# Designing a nanobody against UPF0250 protein HMPREF9465_00657

The target was the UPF0250 protein HMPREF9465_00657 from Betaproteobacteria, or possibly one domain of it.

Target sequence: MNDNSKPQPDDLTPVMVFPMLNFPIKIMGLNQPEFPVAISELASGHFADFDKGTMTTALSKTGKYLALSIMVNAQSQEQLDNFYRALTAHPMVKVAL

Starting nanobody: QVQLQESGGGLVQAGGSLRLSCAAAGRTDVIDKWGWFRQAPGKEREFVGTMLFDPLGTYYADSVKGRFIISRDNAKNTVYLQMNSLKPEDTAVYYCAAAAEERDDDDEEFYWGQGTQVTVSS

Backbone model:
């Protein structure tokens, strides 16, 4: 197989090493006042050292959506998995990345 | 601005493999996190996996762990989704997404590609 123009298995595919400090998560949902509060409380419940003051917010150009940026210190894959499951199941969350 | 373009979708038999590409153009230096999402007919868009730029790492949804692999080219402007051991449940439109590290009032928080169809027949 000739795949010189395609990436090989030796491309950057690193193994995650815990603890992962300042892991960035971006969350988008409808622009409503309870959305940042709900996400901040969810993050505090999953990460004992979560600092609510690190959350930033940005409106979409139309004002319809709110994008939240948070930083979390993930101690394990299980902790991070649990948080992403909670985010993707949360009714106010449209996108989490 | 950033423009994302997916390619590599198609029809494949169950158990087969496909590799999707997502090429970024424009201000690609502002991207700090890449992701793949998918949307099956009649369902909401579903998270598939993400590649974090710093620290460099990948994370996957439970439904694809061990089967899908995200990688990046050496130039850091194309991200791949290697999909192995495909199942009919993987049938969906696959979207590439990127989040910018830097923001101003006029920038989008998330950039999306147009989507590429993956169909897995039994």
């Amino acid at each position: 197989m000739n795949d010189n123009s395609k990436p090989q298995p030796d491309d950057l595919t690193p193994v995650m090493v815990f603890p992962m400090l300042n892991f960035p998560i971006k969350i988008m949902g409808l622009n409503q006042p309870e959305f940042p509060v709900a996400i901040s409380e969810l993050a505090s419940g999953h990460f004992a050292d979560f600092d609510k003051g690190t959350m930033t917010t940005a409106l979409s150009k139309t004002g319809k959506y709110l994008a939240l940026s948070i930083m979390v210190n993930a101690q394990s894959q299980e902790q991070l998995d649990n948080f992403y499951r909670a985010l993707t199941a949360h009714p106010m969350v449209k996108v989490a990345l | 601005q950033v423009q994302l373009q997916e390619s590599g979708g198609g029809l494949v038999q169950a158990g087969g493999s496909l590799r999707l590409s997502c090429a970024a153009a424009g201000r690609t230096d502002v991207i700090d996190k890449w992701g793949w999402f998918r949307q099956a007919p009649g369902k909401e868009r579903e998270f598939v996996g993400t590649m974090l730029f710093d620290p460099l790492g990948t994370y996957y949804a439970d439904s694809v762990k061990g089967r899908f692999i995200i990688s990046r080219d050496n130039a850091k402007n194309t991200v791949y989704l290697q999909m192995n051991s495909l199942k009919p449940e993987d049938t969906a439109v696959y979207y590439c997404a990127a989040a910018a590290e830097e923001r101003d009032d006029d920038d989008e928080e998330f950039y999306w590609g147009q989507g590429t169809q993956v169909t897995v027949s039994s």

The site combined target strands bearing Phe23, Pro24, Lys26, Met28, Val95 and Leu97, a helix bearing Asp81, Tyr84 and Arg85, and loop residues such as Pro14. Both chains are numbered sequentially, without an antibody numbering scheme.

All structures and binding effects described here were computed, not measured. Each candidate carried mutations in the nanobody and was compared with the working design, the best up to that point.

## Asparagine in place of Leu52, glutamate in place of Asp107

Leu52 in CDR2 rested against target Phe23 and Pro24, while Asp107 in CDR3 grazed target Lys61. Together, the mutations were predicted to strengthen binding, and the candidate became the working design. Asn52 kept the same partners and Glu107 lay against Lys61. The longer acid may have reached the lysine more easily, although neither mutation was tested alone.

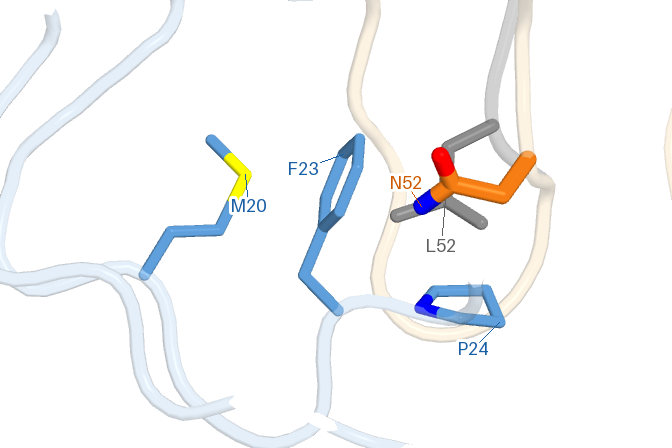
Asparagine (orange) in place of Leu52 (gray), with target Met20, Phe23 and Pro24 (blue). These views use one predicted model apiece and draw its polar contacts as dashes; the text goes by what most predictions agree on, which may be fewer bonds.

## Aspartate in place of both Lys33 and Asn52

Lys33 in CDR1 hydrogen-bonded to the target backbone at Pro24 and Leu97, and Asn52 touched target Phe23 and Pro24. This pair was expected to hurt and was dropped. The nanobody shifted, with Asp33 forming a salt bridge to target Lys26 and Asp52 only brushing Pro24. A carboxylate cannot donate hydrogen bonds to backbone carbonyls, a loss that may have outweighed the new bridge.

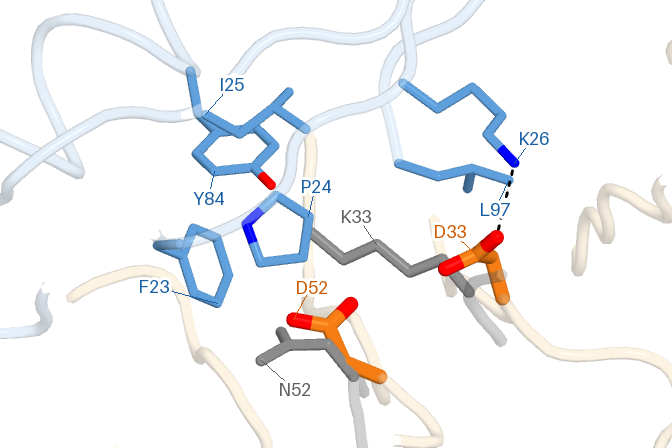
Aspartate in place of Lys33 and Asn52, with target Phe23, Pro24, Lys26 and Leu97.

## Glutamine in place of Phe110

Phe110 in CDR3 covered target Lys26, Ile27, Met28, Val95 and Leu97. Predicted binding was about the same with glutamine, and phenylalanine stayed. Gln110 found no lasting partner, but the nanobody moved, bringing its Arg103 against target Ser60 and its Glu108 against target Lys94. Such contacts perhaps compensated for the missing ring.

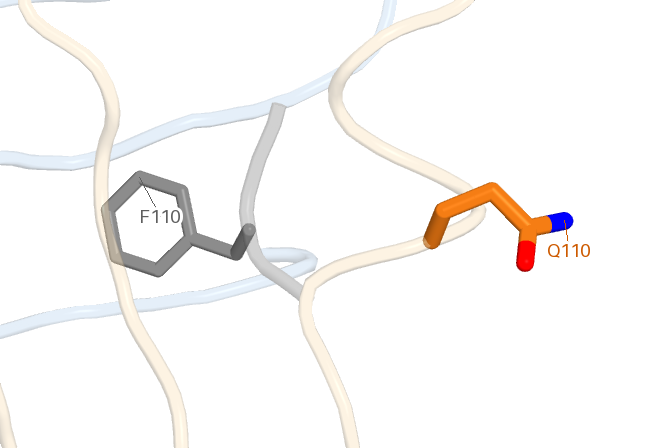
Glutamine in place of Phe110, with the earlier nanobody superimposed on the new pose.

## Asparagine in place of Asp54, glutamate in place of Tyr111

Asp54 in CDR2 had no consistent target partner, and Tyr111 in CDR3 just reached target Lys61. The mutations were predicted to weaken binding and were not kept. In an altered pose, Asn54 grazed target Pro24, Glu111 engaged nothing steadily, and nanobody Glu107 left Lys61. With such marginal residues, the penalty may have been indirect.

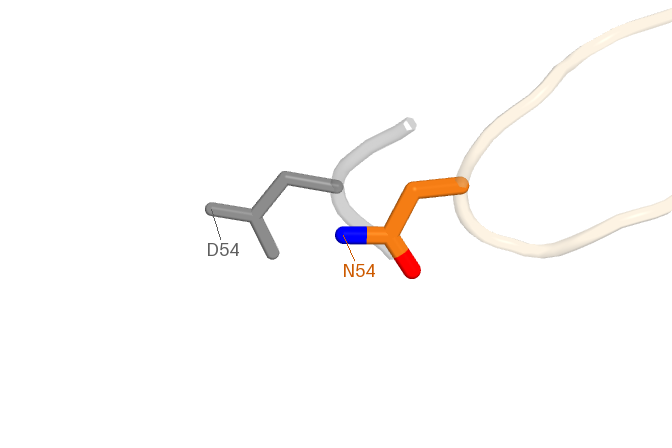
Asparagine in place of Asp54.

## Leucine in place of Phe110

This candidate put a smaller hydrophobic group where the ring spanned target Lys26, Ile27, Met28, Val95 and Leu97. It was expected to hurt greatly and was discarded. Leu110 retained only Val95 and Leu97. Leucine apparently covered too little of the strands, without the compensating movement seen with glutamine.

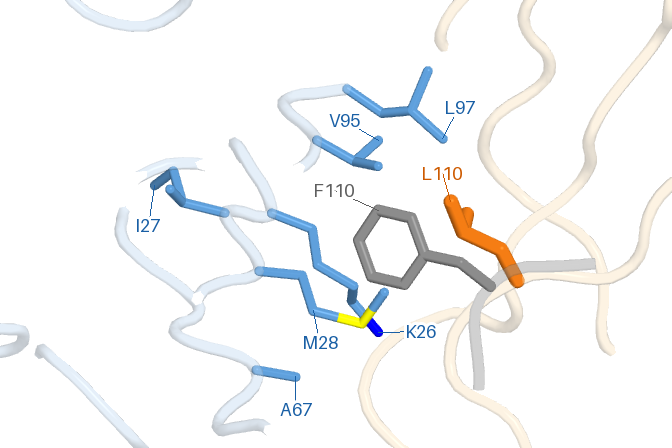
Leucine in place of Phe110, with target Lys26, Met28, Val95 and Leu97.

## Phenylalanine in place of Asn52, valine in place of Gly57

In CDR2, Asn52 met target Phe23 and Pro24, while Gly57 skimmed target Pro14 and Met20. Weaker binding was predicted, so the working design stood. Phe52 kept the same partners, and Val57 settled against Met20 and Phe23. The contacts did not explain the loss, though added bulk might have strained the loop.

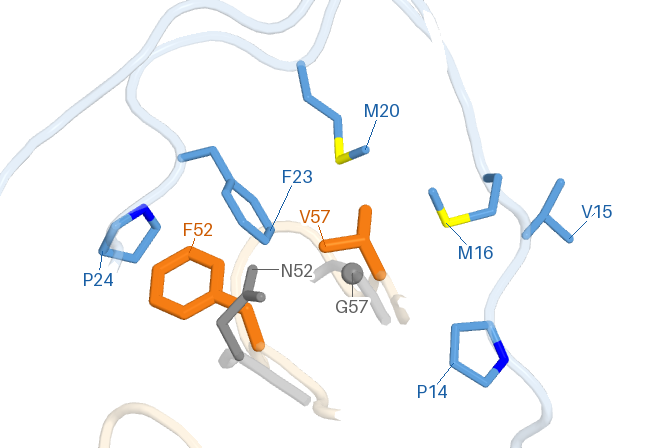
Phenylalanine in place of Asn52 and valine in place of Gly57, with target Met20, Phe23 and Pro24.

## Proline in place of Gly35

Gly35 in CDR1 made glancing contact with target Leu97. Proline was predicted to weaken binding sharply and was rejected. The complex could not be modelled reliably. Proline restricts the backbone and removes an amide hydrogen, so it may have distorted the nanobody's strand here.

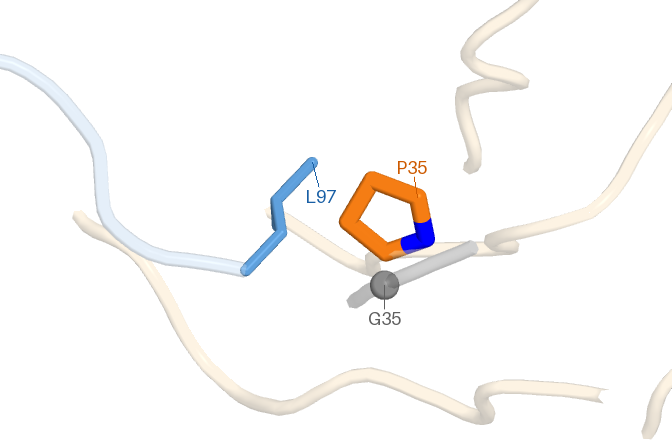
Proline in place of Gly35, with target Leu97.

## Valine in place of Lys33

Lys33 lay against target Pro24 and Leu97 and bonded to the backbone of each. Valine was expected to hurt badly, and lysine remained. Val33 still touched Leu97 but made neither hydrogen bond, suggesting that nonpolar contact could not stand in for a donor at this position.

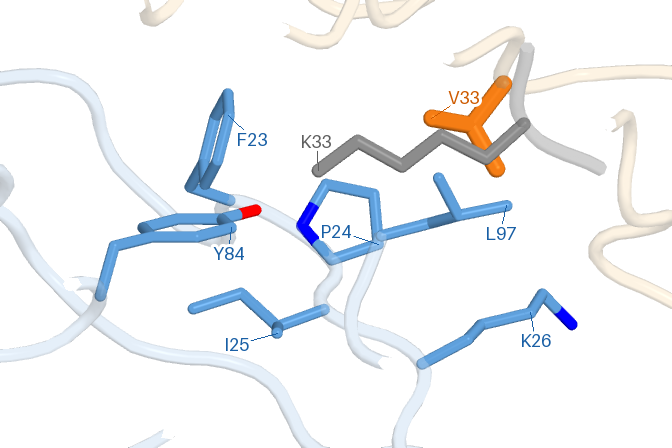
Valine in place of Lys33, with target Pro24 and Leu97.

## Isoleucine in place of Leu56

Leu56 in CDR2 leaned on target Pro14. Its isomer was predicted to weaken binding and was set aside. Ile56 kept that contact, so the cause was unclear. Branching nearer the backbone may have suited the loop poorly, and nanobody Lys65 also approached the similarly charged target Arg85.

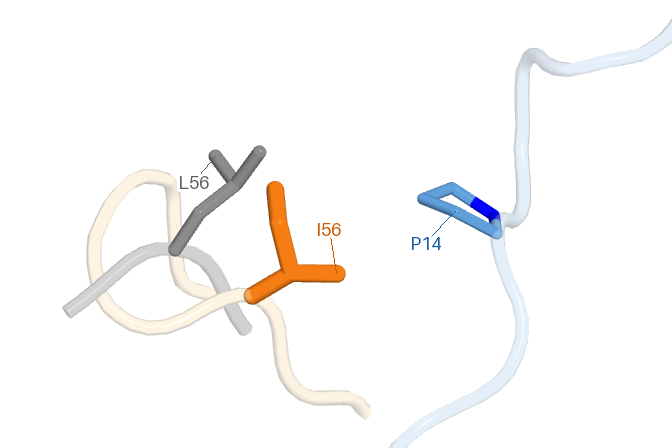
Isoleucine in place of Leu56, with target Pro14.

## Tyrosine in place of Gly57, histidine in place of Glu108

Gly57 lay at the fringe of target Pro14 and Met20. Glu108 in CDR3 formed a salt bridge with target Lys26, shared a backbone hydrogen bond with target Leu59 and touched target Ala67. The pair left predicted binding essentially unchanged and was not adopted. Tyr57 contacted target Met20, Phe23 and Pro24 and bonded to the target backbone at Leu21. His108 kept the backbone bond but lost the bridge, so gains and losses may have cancelled.

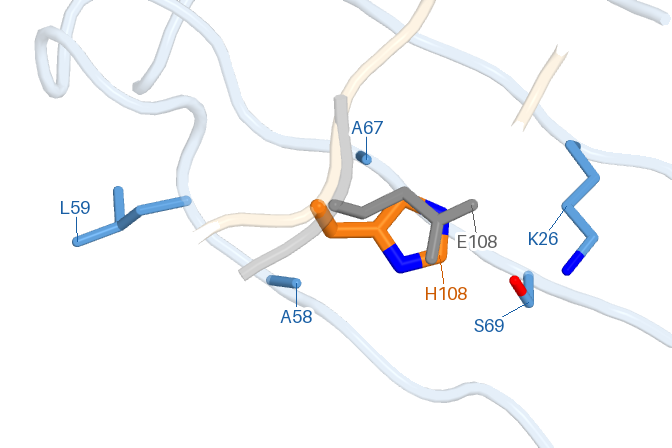
Histidine in place of Glu108, with target Lys26, Ala58, Leu59 and Ala67.

## Alanine in place of Gly57, methionine in place of Glu108

Here too, Gly57 began with faint contacts and Glu108 with its bonds to target Lys26 and Leu59. These mutations were expected to hurt and went no further. Ala57 reached target Met16, Met20 and Phe23, while Met108 lay along target Lys26 and Ala67 through Ser69. Both polar interactions at position 108 disappeared, a plausible cost even though nanobody Glu101 now paired with Lys26.

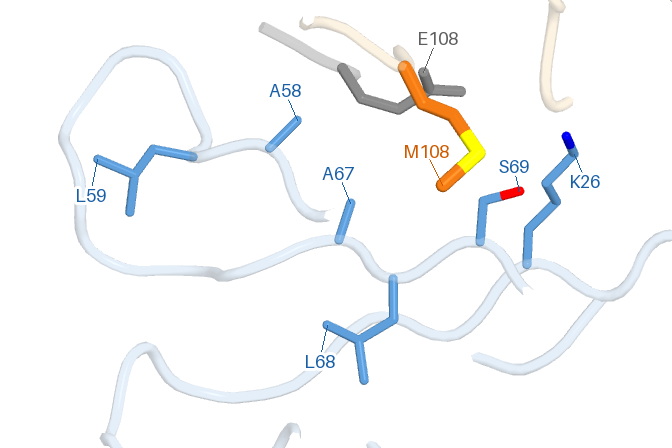
Methionine in place of Glu108, with target Lys26, Leu59, Ala67, Leu68 and Ser69.

## Valine in place of Pro55, glutamate in place of Tyr111

Pro55 in CDR2 lightly touched target Asn22 and Pro24, as Tyr111 did target Lys61. Much weaker binding was predicted, and neither mutation was retained. Val55 pressed against Pro24, Glu111 had no stable partner, and nanobody Glu107 lost Lys61. Both candidates containing Glu111 had fared poorly, but losing proline's rigidity could also have mattered.

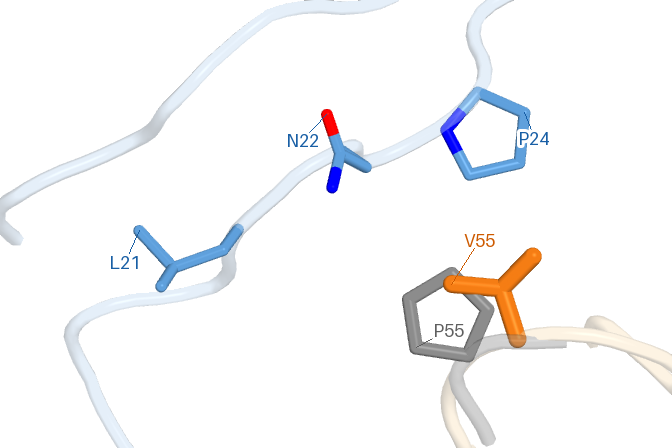
Valine in place of Pro55, with target Leu21, Asn22 and Pro24.

## Valine in place of Pro55, glycine in place of Tyr59

Pro55 bordered target Asn22 and Pro24. Tyr59 in CDR2 lay across Leu80, Asp81 and Tyr84 of the target helix and hydrogen-bonded to Asp81. The combination was expected to hurt severely and was abandoned. Val55 met target Phe23, while Gly59 scarcely reached Asp81. Removing the ring and its hydroxyl was probably costly, although valine's share could not be separated.

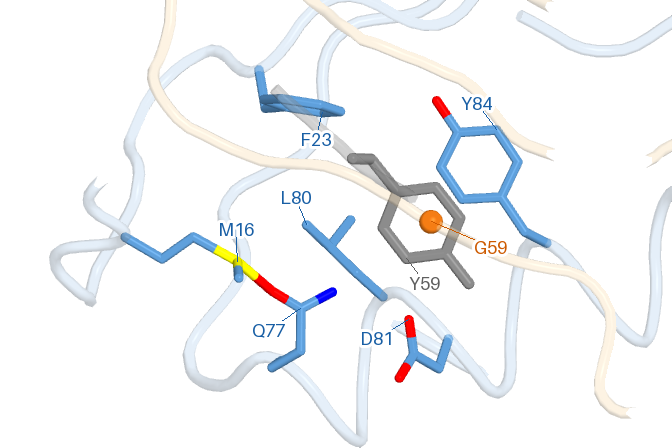
Glycine in place of Tyr59, with target Leu80, Asp81 and Tyr84.

## Glycine in place of Leu56, aspartate in place of Glu109

Leu56 contacted target Pro14, while Glu109 in CDR3 touched target Ser60 and Lys61 and bonded to the latter's backbone. The mutations were predicted to strengthen binding, and both entered the working design. Asp109 formed a salt bridge with target Lys26 and touched target Ala67. Gly56 made only light contacts, but nanobody Phe53 gained target Leu12 and Thr13. Glycine may have let CDR2 settle while the shorter acid found a useful partner; neither could be credited alone.

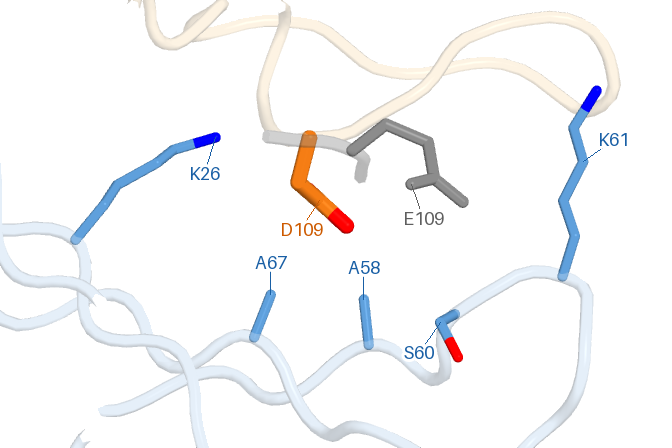
Aspartate in place of Glu109, with target Lys26, Ser60, Lys61 and Ala67.

## Leucine in place of Phe110, alongside Gly56 and Asp109

Phe110 now rested on target Lys26, Met28, Val95 and Leu97. Leucine was again expected to hurt, though less severely, and was not kept. It reached only Met28 and Val95, supporting the inference that it was too small for this patch.

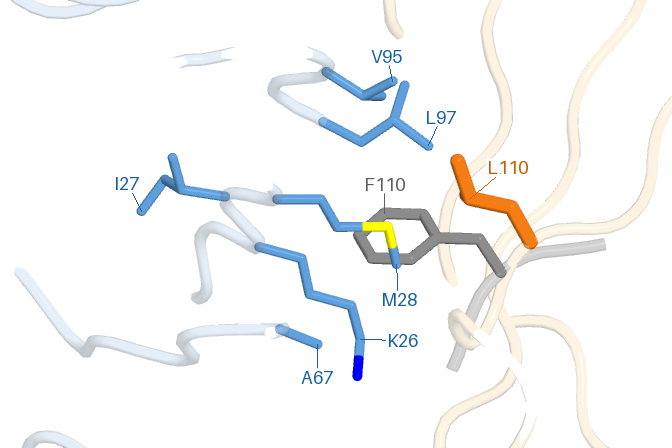
Leucine in place of Phe110, with target Lys26, Met28, Val95 and Leu97.

## Tryptophan in place of Phe53

Phe53 in CDR2 lay along target Leu12, Thr13 and Pro14. Tryptophan was expected to help and was carried forward. It touched the same residues, probably covering them more fully with its larger ring system. Nanobody Glu108 also gained a salt bridge with target Lys61, which may have contributed.

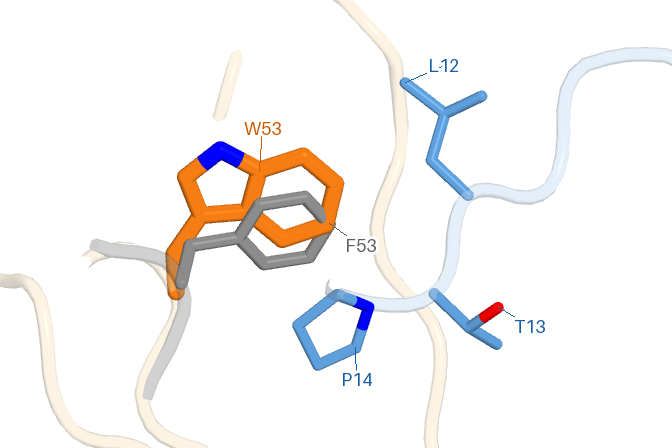
Tryptophan in place of Phe53, with target Leu12, Thr13 and Pro14.

## Phenylalanine in place of Asn52

In the updated working design, Asn52 touched target Phe23. Phenylalanine, this time alone, was predicted to weaken binding greatly, so asparagine stayed. Phe52 still met Phe23, but nanobody Thr50, Pro55 and Glu108 lost their packing against target Tyr84, Pro24 and Lys61, respectively. The bulky ring seemed to disturb the wider fit.

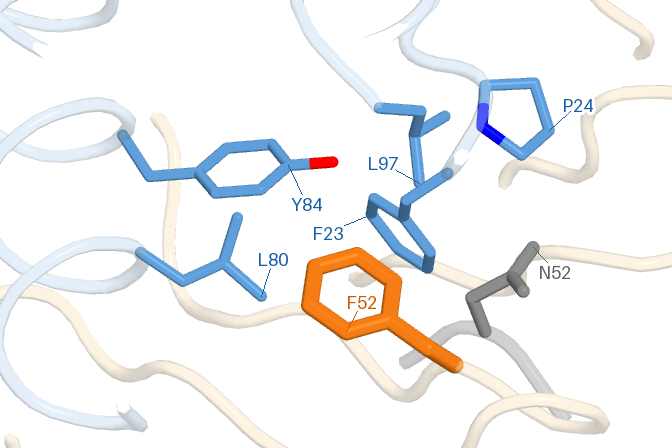
Phenylalanine in place of Asn52, with target Phe23, Pro24 and Tyr84.

## Threonine in place of Gly57, asparagine in place of Thr58

Gly57 skirted target Pro14, Met16, Met20 and Phe23. Its neighbor Thr58 touched Pro14 and hydrogen-bonded through its backbone to target Gln77. A large loss of binding was predicted, and the candidate was dropped. The nanobody changed position, with Thr57 merely brushing Phe23 and Asn58 brushing Met16 and Met20, and its Arg19 lost a salt bridge to target Asp11. Either mutation may have unseated CDR2.

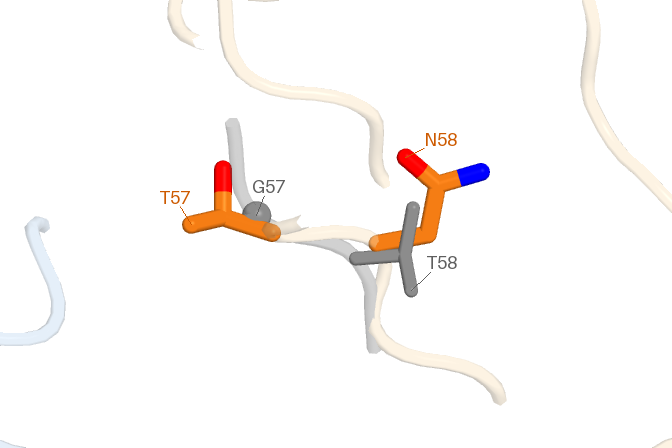
Threonine in place of Gly57 and asparagine in place of Thr58, with the earlier nanobody superimposed on the new pose.

## Asparagine in place of Lys33

Lys33 now bonded to the target backbone at Pro24 and touched target Ile25 and Leu97. Asparagine was expected to hurt and was not adopted. Asn33 bonded to the backbone at both Pro24 and Leu97 but lost Ile25, and the salt bridges of nanobody Glu108 and Asp109 disappeared. Hydrogen bonding alone was apparently insufficient, so lysine's length or charge probably mattered too.

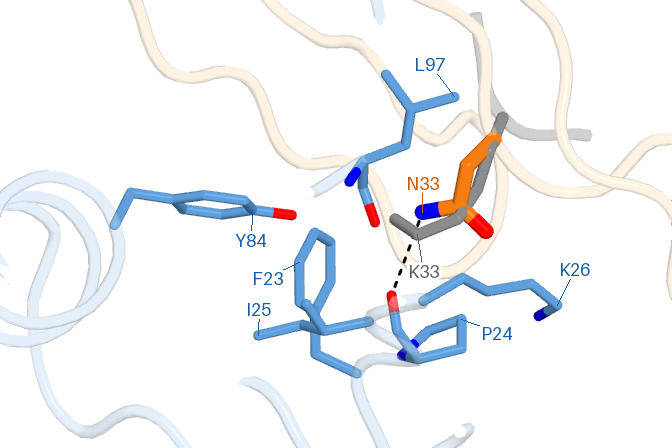
Asparagine in place of Lys33, with target Pro24, Ile25, Lys26 and Leu97.

## The final design

The best design was the candidate that introduced Trp53, which also carried Asn52, Gly56, Glu107 and Asp109. It was predicted to bind far more strongly than the starting nanobody, through a confidently modelled interface.

Final nanobody: QVQLQESGGGLVQAGGSLRLSCAAAGRTDVIDKWGWFRQAPGKEREFVGTMNWDPGGTYYADSVKGRFIISRDNAKNTVYLQMNSLKPEDTAVYYCAAAAEERDDDEEDFYWGQGTQVTVSS

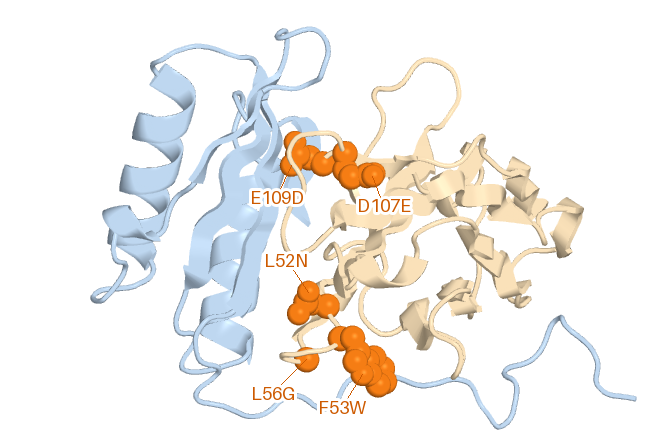
The final complex, with the target pale blue, the nanobody pale orange and the side chains that differ from the start as orange spheres.

## What the target wants from a binder

Against the target's strands, the predictions favored a long, positive hydrogen-bond donor at nanobody position 33 and a broad aromatic ring at 110, although glutamine matched the ring in a different pose. Acids at nanobody positions 108 and 109 complemented target Lys61 and Lys26, but their individual worth was not isolated.

Along target Leu12 to Pro14, a large aromatic at nanobody position 53 gave the only predicted gain traceable to a single mutation. The favored CDR2 otherwise stayed compact, with Asn52, Pro55, Gly56, Gly57 and Thr58, mostly on evidence from paired mutations. Nanobody Tyr59 covered the target helix, where framework Asp62 and Lys65 paired with target Arg85 and Asp81.

The predictions argued against shorter side chains at nanobody position 33, proline at 35, phenylalanine at 52, isoleucine at 56 and leucine at 110, and against pairs that removed Tyr59 or Tyr111. No candidate with a side chain at 57 improved predicted binding, even when it added contacts. Extra bulk appeared useful only where the surrounding interface could keep its fit.